Q: The target is a PepSY domain-containing protein from Burkholderiaceae: MKTMNVRLAAAVALIALPFAAHATGSCTTEPKTKWMQDKEVSSQLEKQGYQVKRVKTEGSCYEVYALDKKGNHHEMVVNPVDGKPVSEEVNE

The starting antibody Fv, numbered sequentially along its heavy (H:) and light (L:) chains, is: VH: EVQLVQSGAEVKKPGSSVKVSCKASGGTLSKYIISWVRQAPGQGLEWMGGIIPAFDMINYAQKFQGRVTITADESTSTAYMELSSLRSEDTAVYYCARQAGFKSKTGDSWGQGTLVTVSS VL: NFMLTQPHSVSESPGKTVTISCTRSSGSIRDKYMYWYQQRPGSAPTTVIYRGSNRPSGVPDRFSGSIDSSSNSASLTISGLKTEDEADYYCQSVENPKLYLVFGGGTKLTVL

Computed backbone of the complex, before any changes:
Amino acid sequence: MKTMNVRLAAAVALIALPFAAHATGSCTTEPKTKWMQDKEVSSQLEKQGYQVKRVKTEGSCYEVYALDKKGNHHEMVVNPVDGKPVSEEVNE
Amino acid sequence: EVQLVQSGAEVKKPGSSVKVSCKASGGTLSKYIISWVRQAPGQGLEWMGGIIPAFDMINYAQKFQGRVTITADESTSTAYMELSSLRSEDTAVYYCARQAGFKSKTGDSWGQGTLVTVSS
Amino acid sequence: NFMLTQPHSVSESPGKTVTISCTRSSGSIRDKYMYWYQQRPGSAPTTVIYRGSNRPSGVPDRFSGSIDSSSNSASLTISGLKTEDEADYYCQSVENPKLYLVFGGGTKLTVL
């Protein structure tokens, strides 16, 4: 989910929504037929300089384990529809 | 706070193999470096190899390459180390250790150690 | 393919400060994750410094870790020495990008 639909244009909605929180395992409501394949997500991240080690499905998300150019360990939660990270942890 | 519990002491004959287990409770192994480290009597700590289960990454110290196999079972939170072609100089205490994640304020956790004695 | 060299033994009196060095033989120590372990006789090691200078919960702030790029070394400094600090101490490094770990040879600390 990329945007707040209430459309938090209602001023009250801006106050009430801890919008930054994605629960692990909830990235999209789109059916799996709309999801990128593991290989497509890996390819997209590798073009950005990551070495992808593993892709897991967790709920409506991919969990991606990769190394960056410096060899740091990245754990990413990725939206499977567009291949974009929604959260990231780095282990140096 | 994770605790690592290792399998019990073993007495082995030269030429055989040993497999030591390391079970985590109160935490997971999957996103950490899980190292196997041995210590011969009166000697220092010697890294044998390690695994990061979530990354499918395994590596071994050159000295043990070809004789050691390290695995992990994420469903049981257990790591294993198997050392083959045992010799008397392999007599040691074998430790597993989990290195801390970068957000943790706890340091590494170490298992209690497993004495492996290789004698004829 | 490198070694971490520690002094074989160090000694100092209670209340004083000791520094245990850990020198890397090749490649730069800069930006490496360095760890320090304490081991008392008959016991498993325990961590006193992780990832450079961090102390686990329960480790007193009189333990500190540092890196010196000019001497290519790490140091464990223990101030306000207590007799309970008498133990063996090991440094360790973690190498990126591959999973590869190296221990120093260990230092026996005696508190007189």

A: All structures and effects of sequence changes here are computed predictions, not measurements.

Q: Does H:Phe55 to Val weaken or strengthen binding to the target?

A: It weakens predicted binding, so the start remains the current lead. The substitution trades an aromatic ring in CDR-H2 for a small branched side chain. Neither design settles into a reliable position on the target, so no particular contact can be blamed.

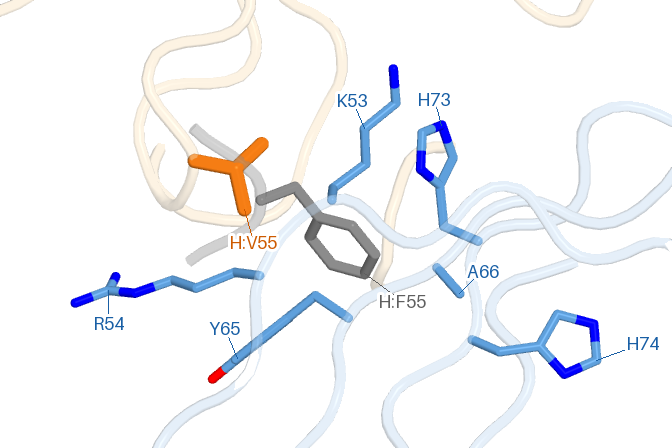
H:Phe55 to Val, with the old side chain gray, the new one orange, and target residues including Lys53, Tyr65 and His73 blue. The close-ups each come from a single predicted structure, whose polar contacts are dashed; the text follows the consensus of the predictions, so the two can differ.

Q: What is the verdict on L:Tyr33 to Ser?

A: Detrimental, by prediction. Serine keeps a hydroxyl in CDR-L1 but gives up the ring's reach and surface. This mutant's placement is also uncertain, leaving the cause open.

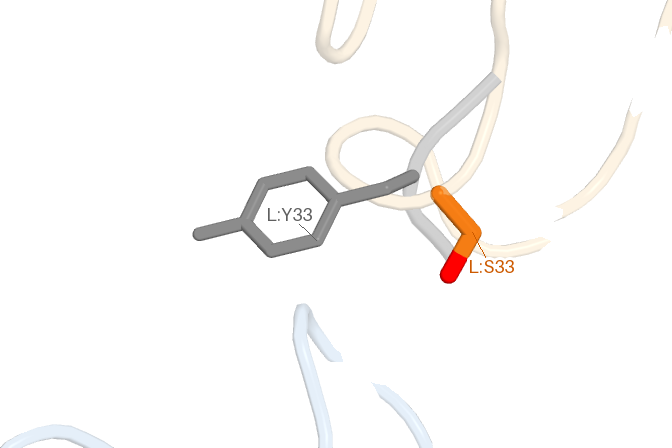
L:Tyr33 to Ser, with the old binder laid onto the new pose and no target residue close enough to draw.

Q: Is the H:Phe55 to Tyr mutant better, worse or the same as the current lead?

A: Worse, as modelled. The ring stays and gains only a hydroxyl, so being aromatic is apparently not the whole requirement, though there are no dependable contacts to say why.

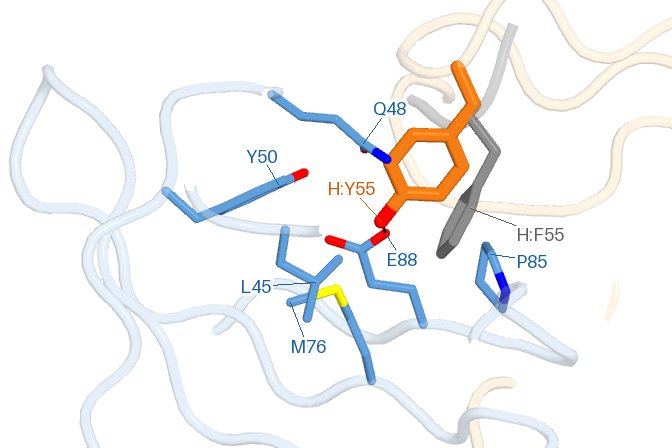
H:Phe55 to Tyr near target Leu45, Tyr50 and Met76, with the old binder overlaid on the new pose.

Q: Is the H:Met57 to Tyr mutant a stronger binder than the current lead?

A: No, it is predicted to be weaker. A flexible CDR-H2 side chain becomes a bulkier, stiffer one, but how either meets the target is unresolved.

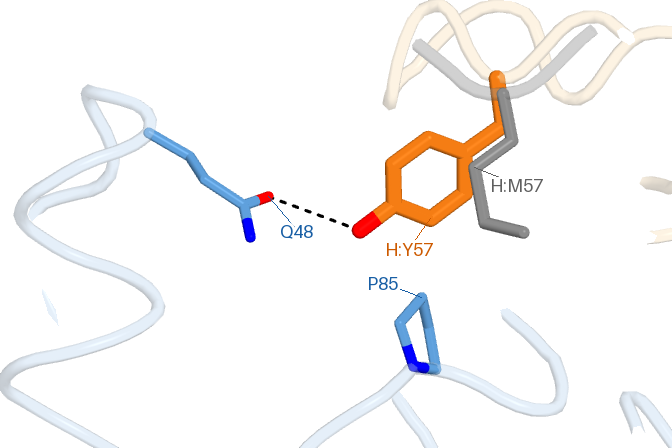
H:Met57 to Tyr near target Gln48 and Pro85, with the old binder superposed on the new pose.

Q: Does L:Tyr33 to His hurt binding?

A: Yes, it hurts predicted binding. Histidine offers a smaller, more polar ring. Both it and serine fall short of tyrosine, which may mean size matters here, although no trustworthy pose supports that inference.

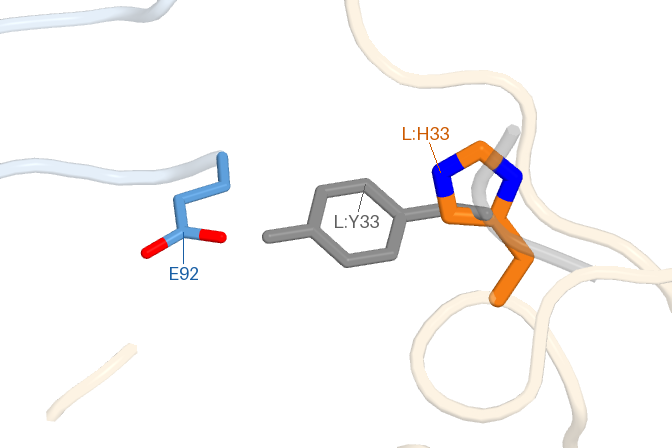
L:Tyr33 to His beside target Glu92.

Q: Does H:Ile52 to Thr weaken or strengthen binding?

A: It weakens modelled binding. Threonine keeps the branched shape at this CDR-H2 position but is shorter and more polar. The complex is too uncertain to explain the loss.

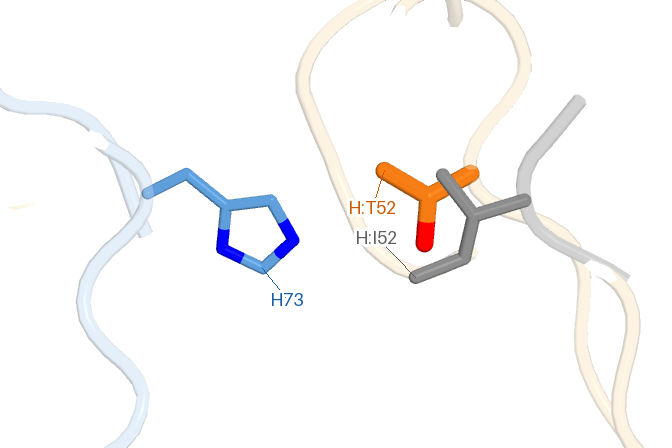
H:Ile52 to Thr beside target His73.

Q: What is the verdict on H:Phe55 to Leu?

A: Detrimental in the prediction, again without a clear docking position. Leucine is hydrophobic but lacks the flat ring. With valine and tyrosine also behind, the position seems to prefer a plain phenyl group.

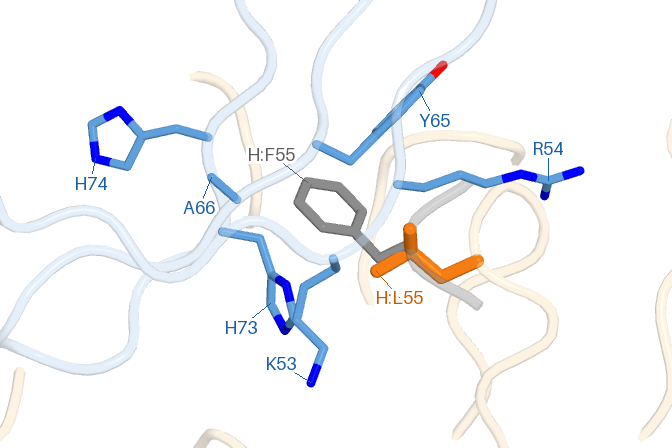
H:Phe55 to Leu among target Lys53, Tyr65, Ala66 and His73.

Q: Is the H:Lys31 to Asn mutant better, worse or the same?

A: It is computed to be worse. CDR-H1 loses a long, positively charged side chain for a short neutral amide, but no partner for either can be assigned with confidence.

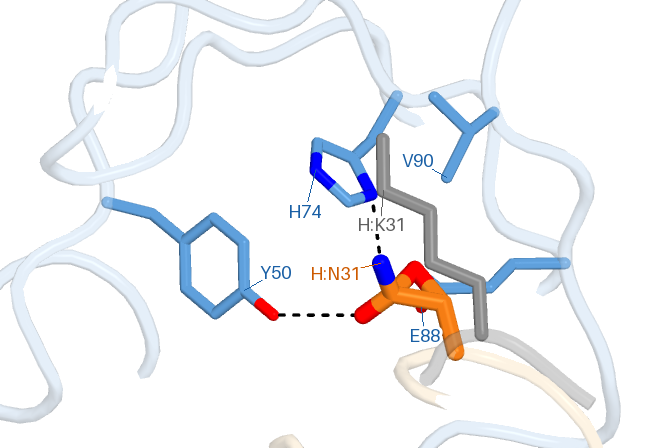
H:Lys31 to Asn near target Tyr50, His74, Glu88 and Val90, with the old binder overlaid on the new pose.

Q: Does H:Lys31 to Pro make a stronger binder?

A: No, a weaker one is expected. Proline restricts the backbone and, like asparagine, removes the charge. The shared loss of charge could matter, but the unsettled pose cannot confirm it.

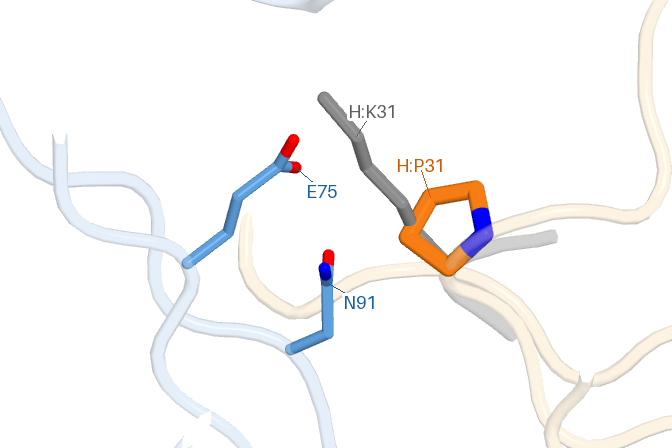
H:Lys31 to Pro near target Glu75 and Asn91, with the old binder laid onto the new pose.

Q: Does H:Pro53 to Trp hurt binding?

A: Yes, predicted binding suffers, and the start is still the current lead. A compact residue that constrains CDR-H2 gives way to a very large one. That might alter the loop, but there is no reliable interface to judge from.

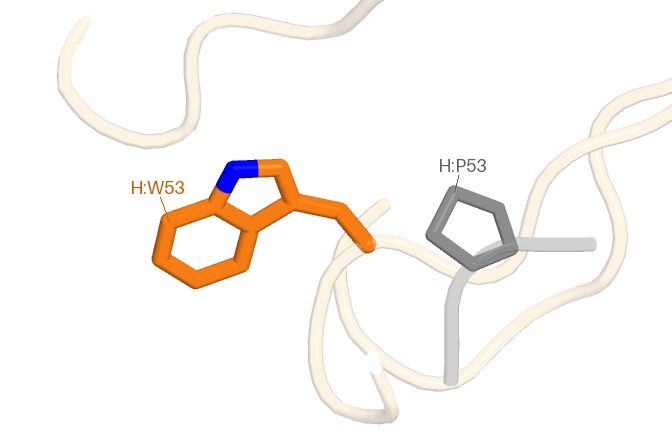
H:Pro53 to Trp, with no target residue near enough to show.

Q: Does H:Gly101 to Leu weaken or strengthen binding?

A: It strengthens predicted binding greatly, and this mutant becomes the current lead. Where the glycine version has no dependable placement, the antibody now docks in a defined way. H:Leu101, in CDR-H3, rests against target His73, and its backbone hydrogen-bonds to target Asn91. Glycine is very flexible and has no side chain to bury, so leucine probably helps both by covering the histidine ring and by steadying the loop.

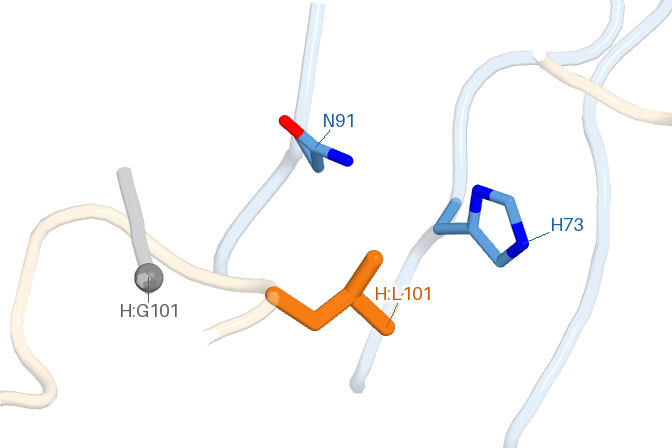
H:Gly101 to Leu with target His73 and Asn91.

Q: With H:Leu101 in place, what is the verdict on H:Lys31 to Pro?

A: Detrimental, as modelled. In the current lead, the lysine lies against target Tyr65 and Glu75 and forms a salt bridge with that glutamate. Proline keeps only the tyrosine contact, so the lost charge pair is the likely cost. A new hydrogen bond from H:Ser30 to target Arg54 evidently does not compensate. Meanwhile H:Phe55 trades target His74 for Leu67, and H:Met57 trades target Lys53 for His73.

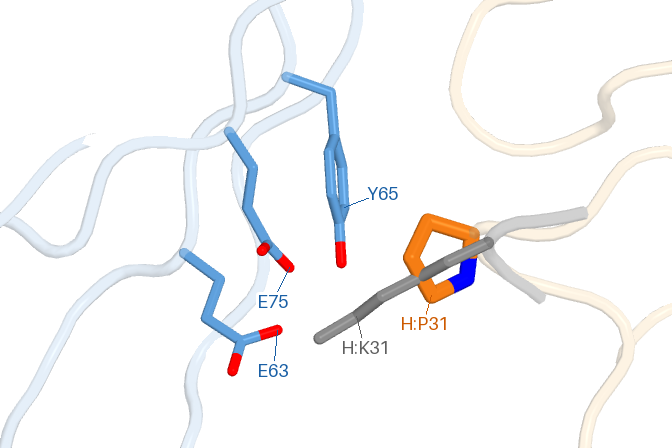
H:Lys31 to Pro with target Glu63, Tyr65 and Glu75.

Q: Is the H:Ala54 to Val mutant better, worse or the same as the current lead?

A: Better by prediction, and it takes over as the current lead, keeping H:Leu101. Alanine at this CDR-H2 position touches only target Tyr65, while valine also reaches target Arg54. Its extra methyl groups plausibly make a snugger fit.

Elsewhere, H:Phe102 gains contact with target Tyr65, and H:Lys31 loses its packing against target Glu75. H:Phe55 and H:Met57 swap partners just as they do in the H:Pro31 mutant, so those swaps alone are unlikely to explain the gain.

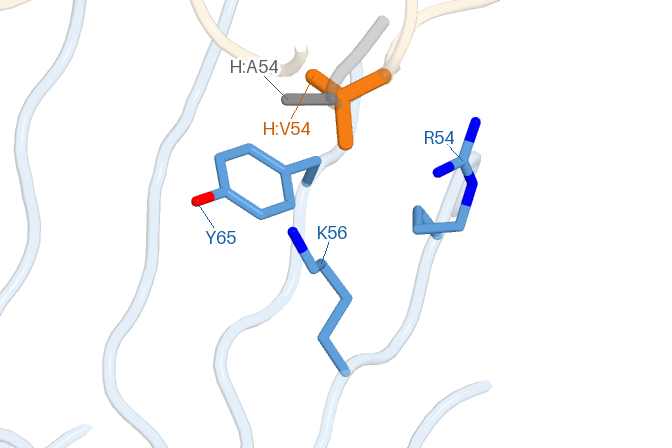
H:Ala54 to Val with target Arg54, Lys56 and Tyr65.

Q: Is the H:Lys103 to Glu mutant a stronger binder than the current lead?

A: No, it is predicted to be about equivalent, and lysine stays. This CDR-H3 residue hydrogen-bonds to target Glu89 through its own backbone, and glutamate does the same. That probably explains why reversing the charge matters so little, even near an acidic residue.

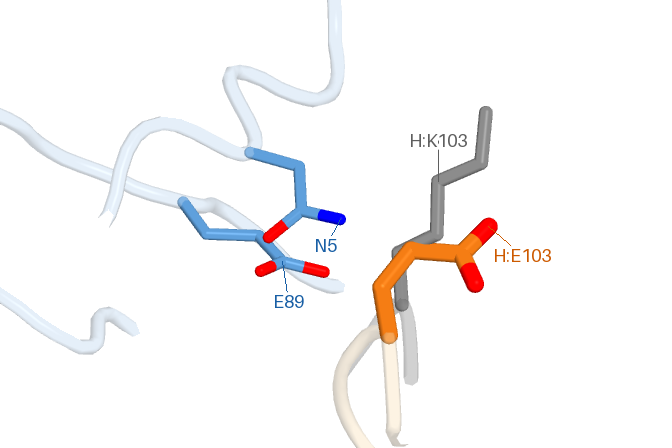
H:Lys103 to Glu with target Asn5 and Glu89.

Q: Does H:Asp56 to Lys hurt binding?

A: Yes, it hurts predicted binding badly and is dropped. The CDR-H2 aspartate forms a salt bridge with target Arg54. Lysine instead hydrogen-bonds to the backbone of target Lys53, bringing a positive charge to an already basic patch.

The backbone hydrogen bonds from H:Pro53 to target Arg54 and from H:Leu101 to target Asn91 also disappear. H:Phe102 leaves target Tyr65 and picks up Val90, while H:Ser104 gains hydrogen bonding to target Glu89. The likeliest reading is that the salt bridge helps seat the wider interface.

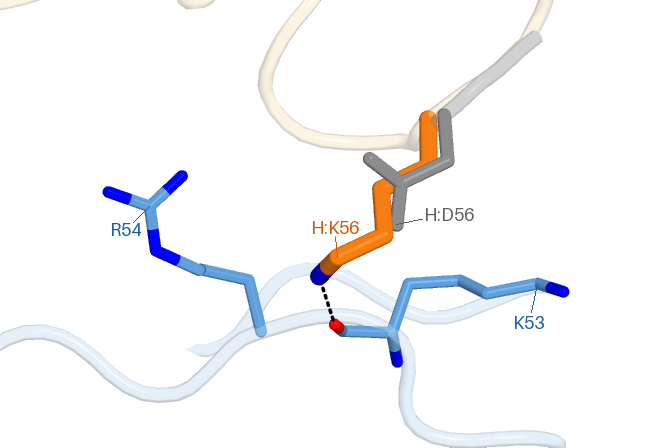
H:Asp56 to Lys with target Lys53 and Arg54.

Q: Does L:Asn96 to Arg weaken or strengthen binding?

A: Neither; modelled binding is about steady, so the current lead stands. Both residues hydrogen-bond from CDR-L3 to target Asn91. The longer arginine also leans on that residue, and H:Lys103 adds packing against target Glu89. These extra contacts bring no clear benefit, perhaps because holding a flexible side chain still has its own cost.

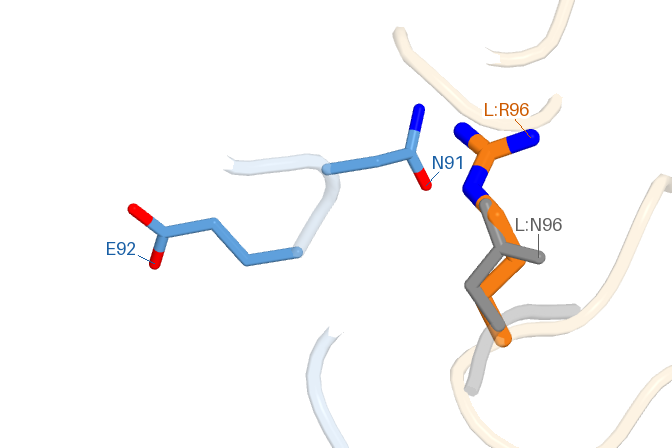
L:Asn96 to Arg with target Asn91 and Glu92.

Q: What is the verdict on H:Phe55 to Val, now alongside H:Val54 and H:Leu101?

A: Severely detrimental in the prediction, so phenylalanine stays. Its ring nestles among target Lys53, Tyr65, Ala66, Leu67 and His73, of which valine reaches only Lys53 and Tyr65.

The antibody also shifts. Target Arg54 loses its salt bridge with H:Asp56, its hydrogen bond with the H:Pro53 backbone and its packing with H:Val54, though it gains a hydrogen bond with the H:Val54 backbone. This suggests the ring anchors the whole loop.

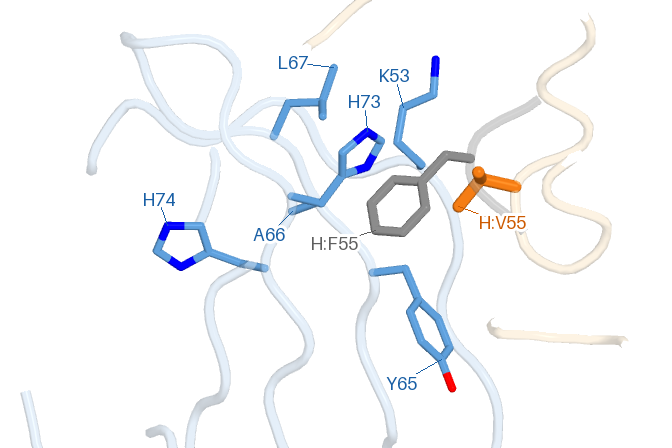
H:Phe55 to Val among target Lys53, Tyr65, Ala66, Leu67 and His73.

Q: Is the L:Pro97 to Lys mutant better, worse or the same as the current lead?

A: Better, as computed, and it becomes the current lead. Proline in CDR-L3 sits against target Gly71. Lysine keeps that contact and adds a hydrogen bond to the backbone of target Lys70, in the same loop. Unlike proline, lysine can donate hydrogen bonds, which suits exposed loop backbone.

Its neighbours engage too. L:Lys32 forms a salt bridge with target Glu92, L:Tyr33 hydrogen-bonds to that glutamate's backbone, and L:Asn96 packs against target Asn91. The gain may come from this closer light-chain fit as well as the new bond.

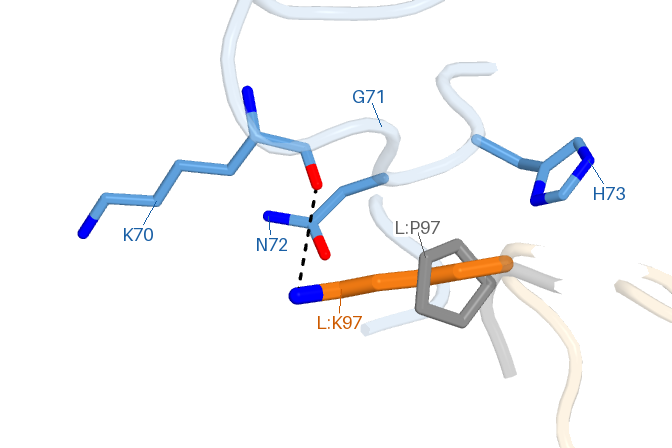
L:Pro97 to Lys with target Lys70, Gly71, Asn72 and His73.

Q: Which design is best overall?

A: The one combining H:Gly101 to Leu, H:Ala54 to Val and L:Pro97 to Lys. It has a confidently modelled interface and is predicted to bind far better than the start.

Its sequence is: VH: EVQLVQSGAEVKKPGSSVKVSCKASGGTLSKYIISWVRQAPGQGLEWMGGIIPVFDMINYAQKFQGRVTITADESTSTAYMELSSLRSEDTAVYYCARQALFKSKTGDSWGQGTLVTVSS VL: NFMLTQPHSVSESPGKTVTISCTRSSGSIRDKYMYWYQQRPGSAPTTVIYRGSNRPSGVPDRFSGSIDSSSNSASLTISGLKTEDEADYYCQSVENKKLYLVFGGGTKLTVL

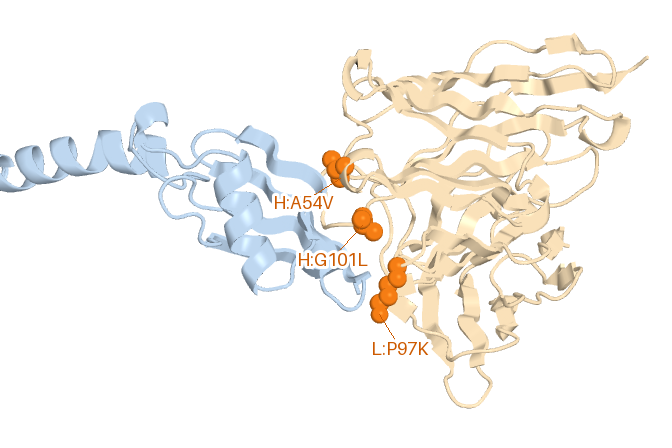
The whole final complex, with the target pale blue, the binder pale orange and the side chains that differ from the start as orange spheres.

Q: What does this target want from a binder?

A: The predictions favor hydrophobic heavy-chain residues covering the strands around target Tyr65 and His73. That means leucine rather than glycine at H:101, phenylalanine at H:55 and valine rather than alanine at H:54. H:Phe102 also spreads across this surface, though no substitution tests it.

Around that core, they favor complementary charges: H:Asp56 and the framework residue H:Glu74 against target Arg54, H:Lys31 against target Glu75, and L:Lys32 against target Glu92. Of these, only H:56 and H:31 are probed directly. They also favor hydrogen bonds to the target's loop backbone, from L:Lys97 and L:Tyr33. H:103 and L:96 each tolerate a substitution that preserves their hydrogen bond.

The predictions argue most strongly against shrinking H:Phe55 to valine or putting a positive charge at H:56. They also disfavor leucine or tyrosine at H:55 and removing the charge at H:31. With less structural support, they favor leaving H:Ile52, H:Pro53, H:Met57 and L:Tyr33 as they are.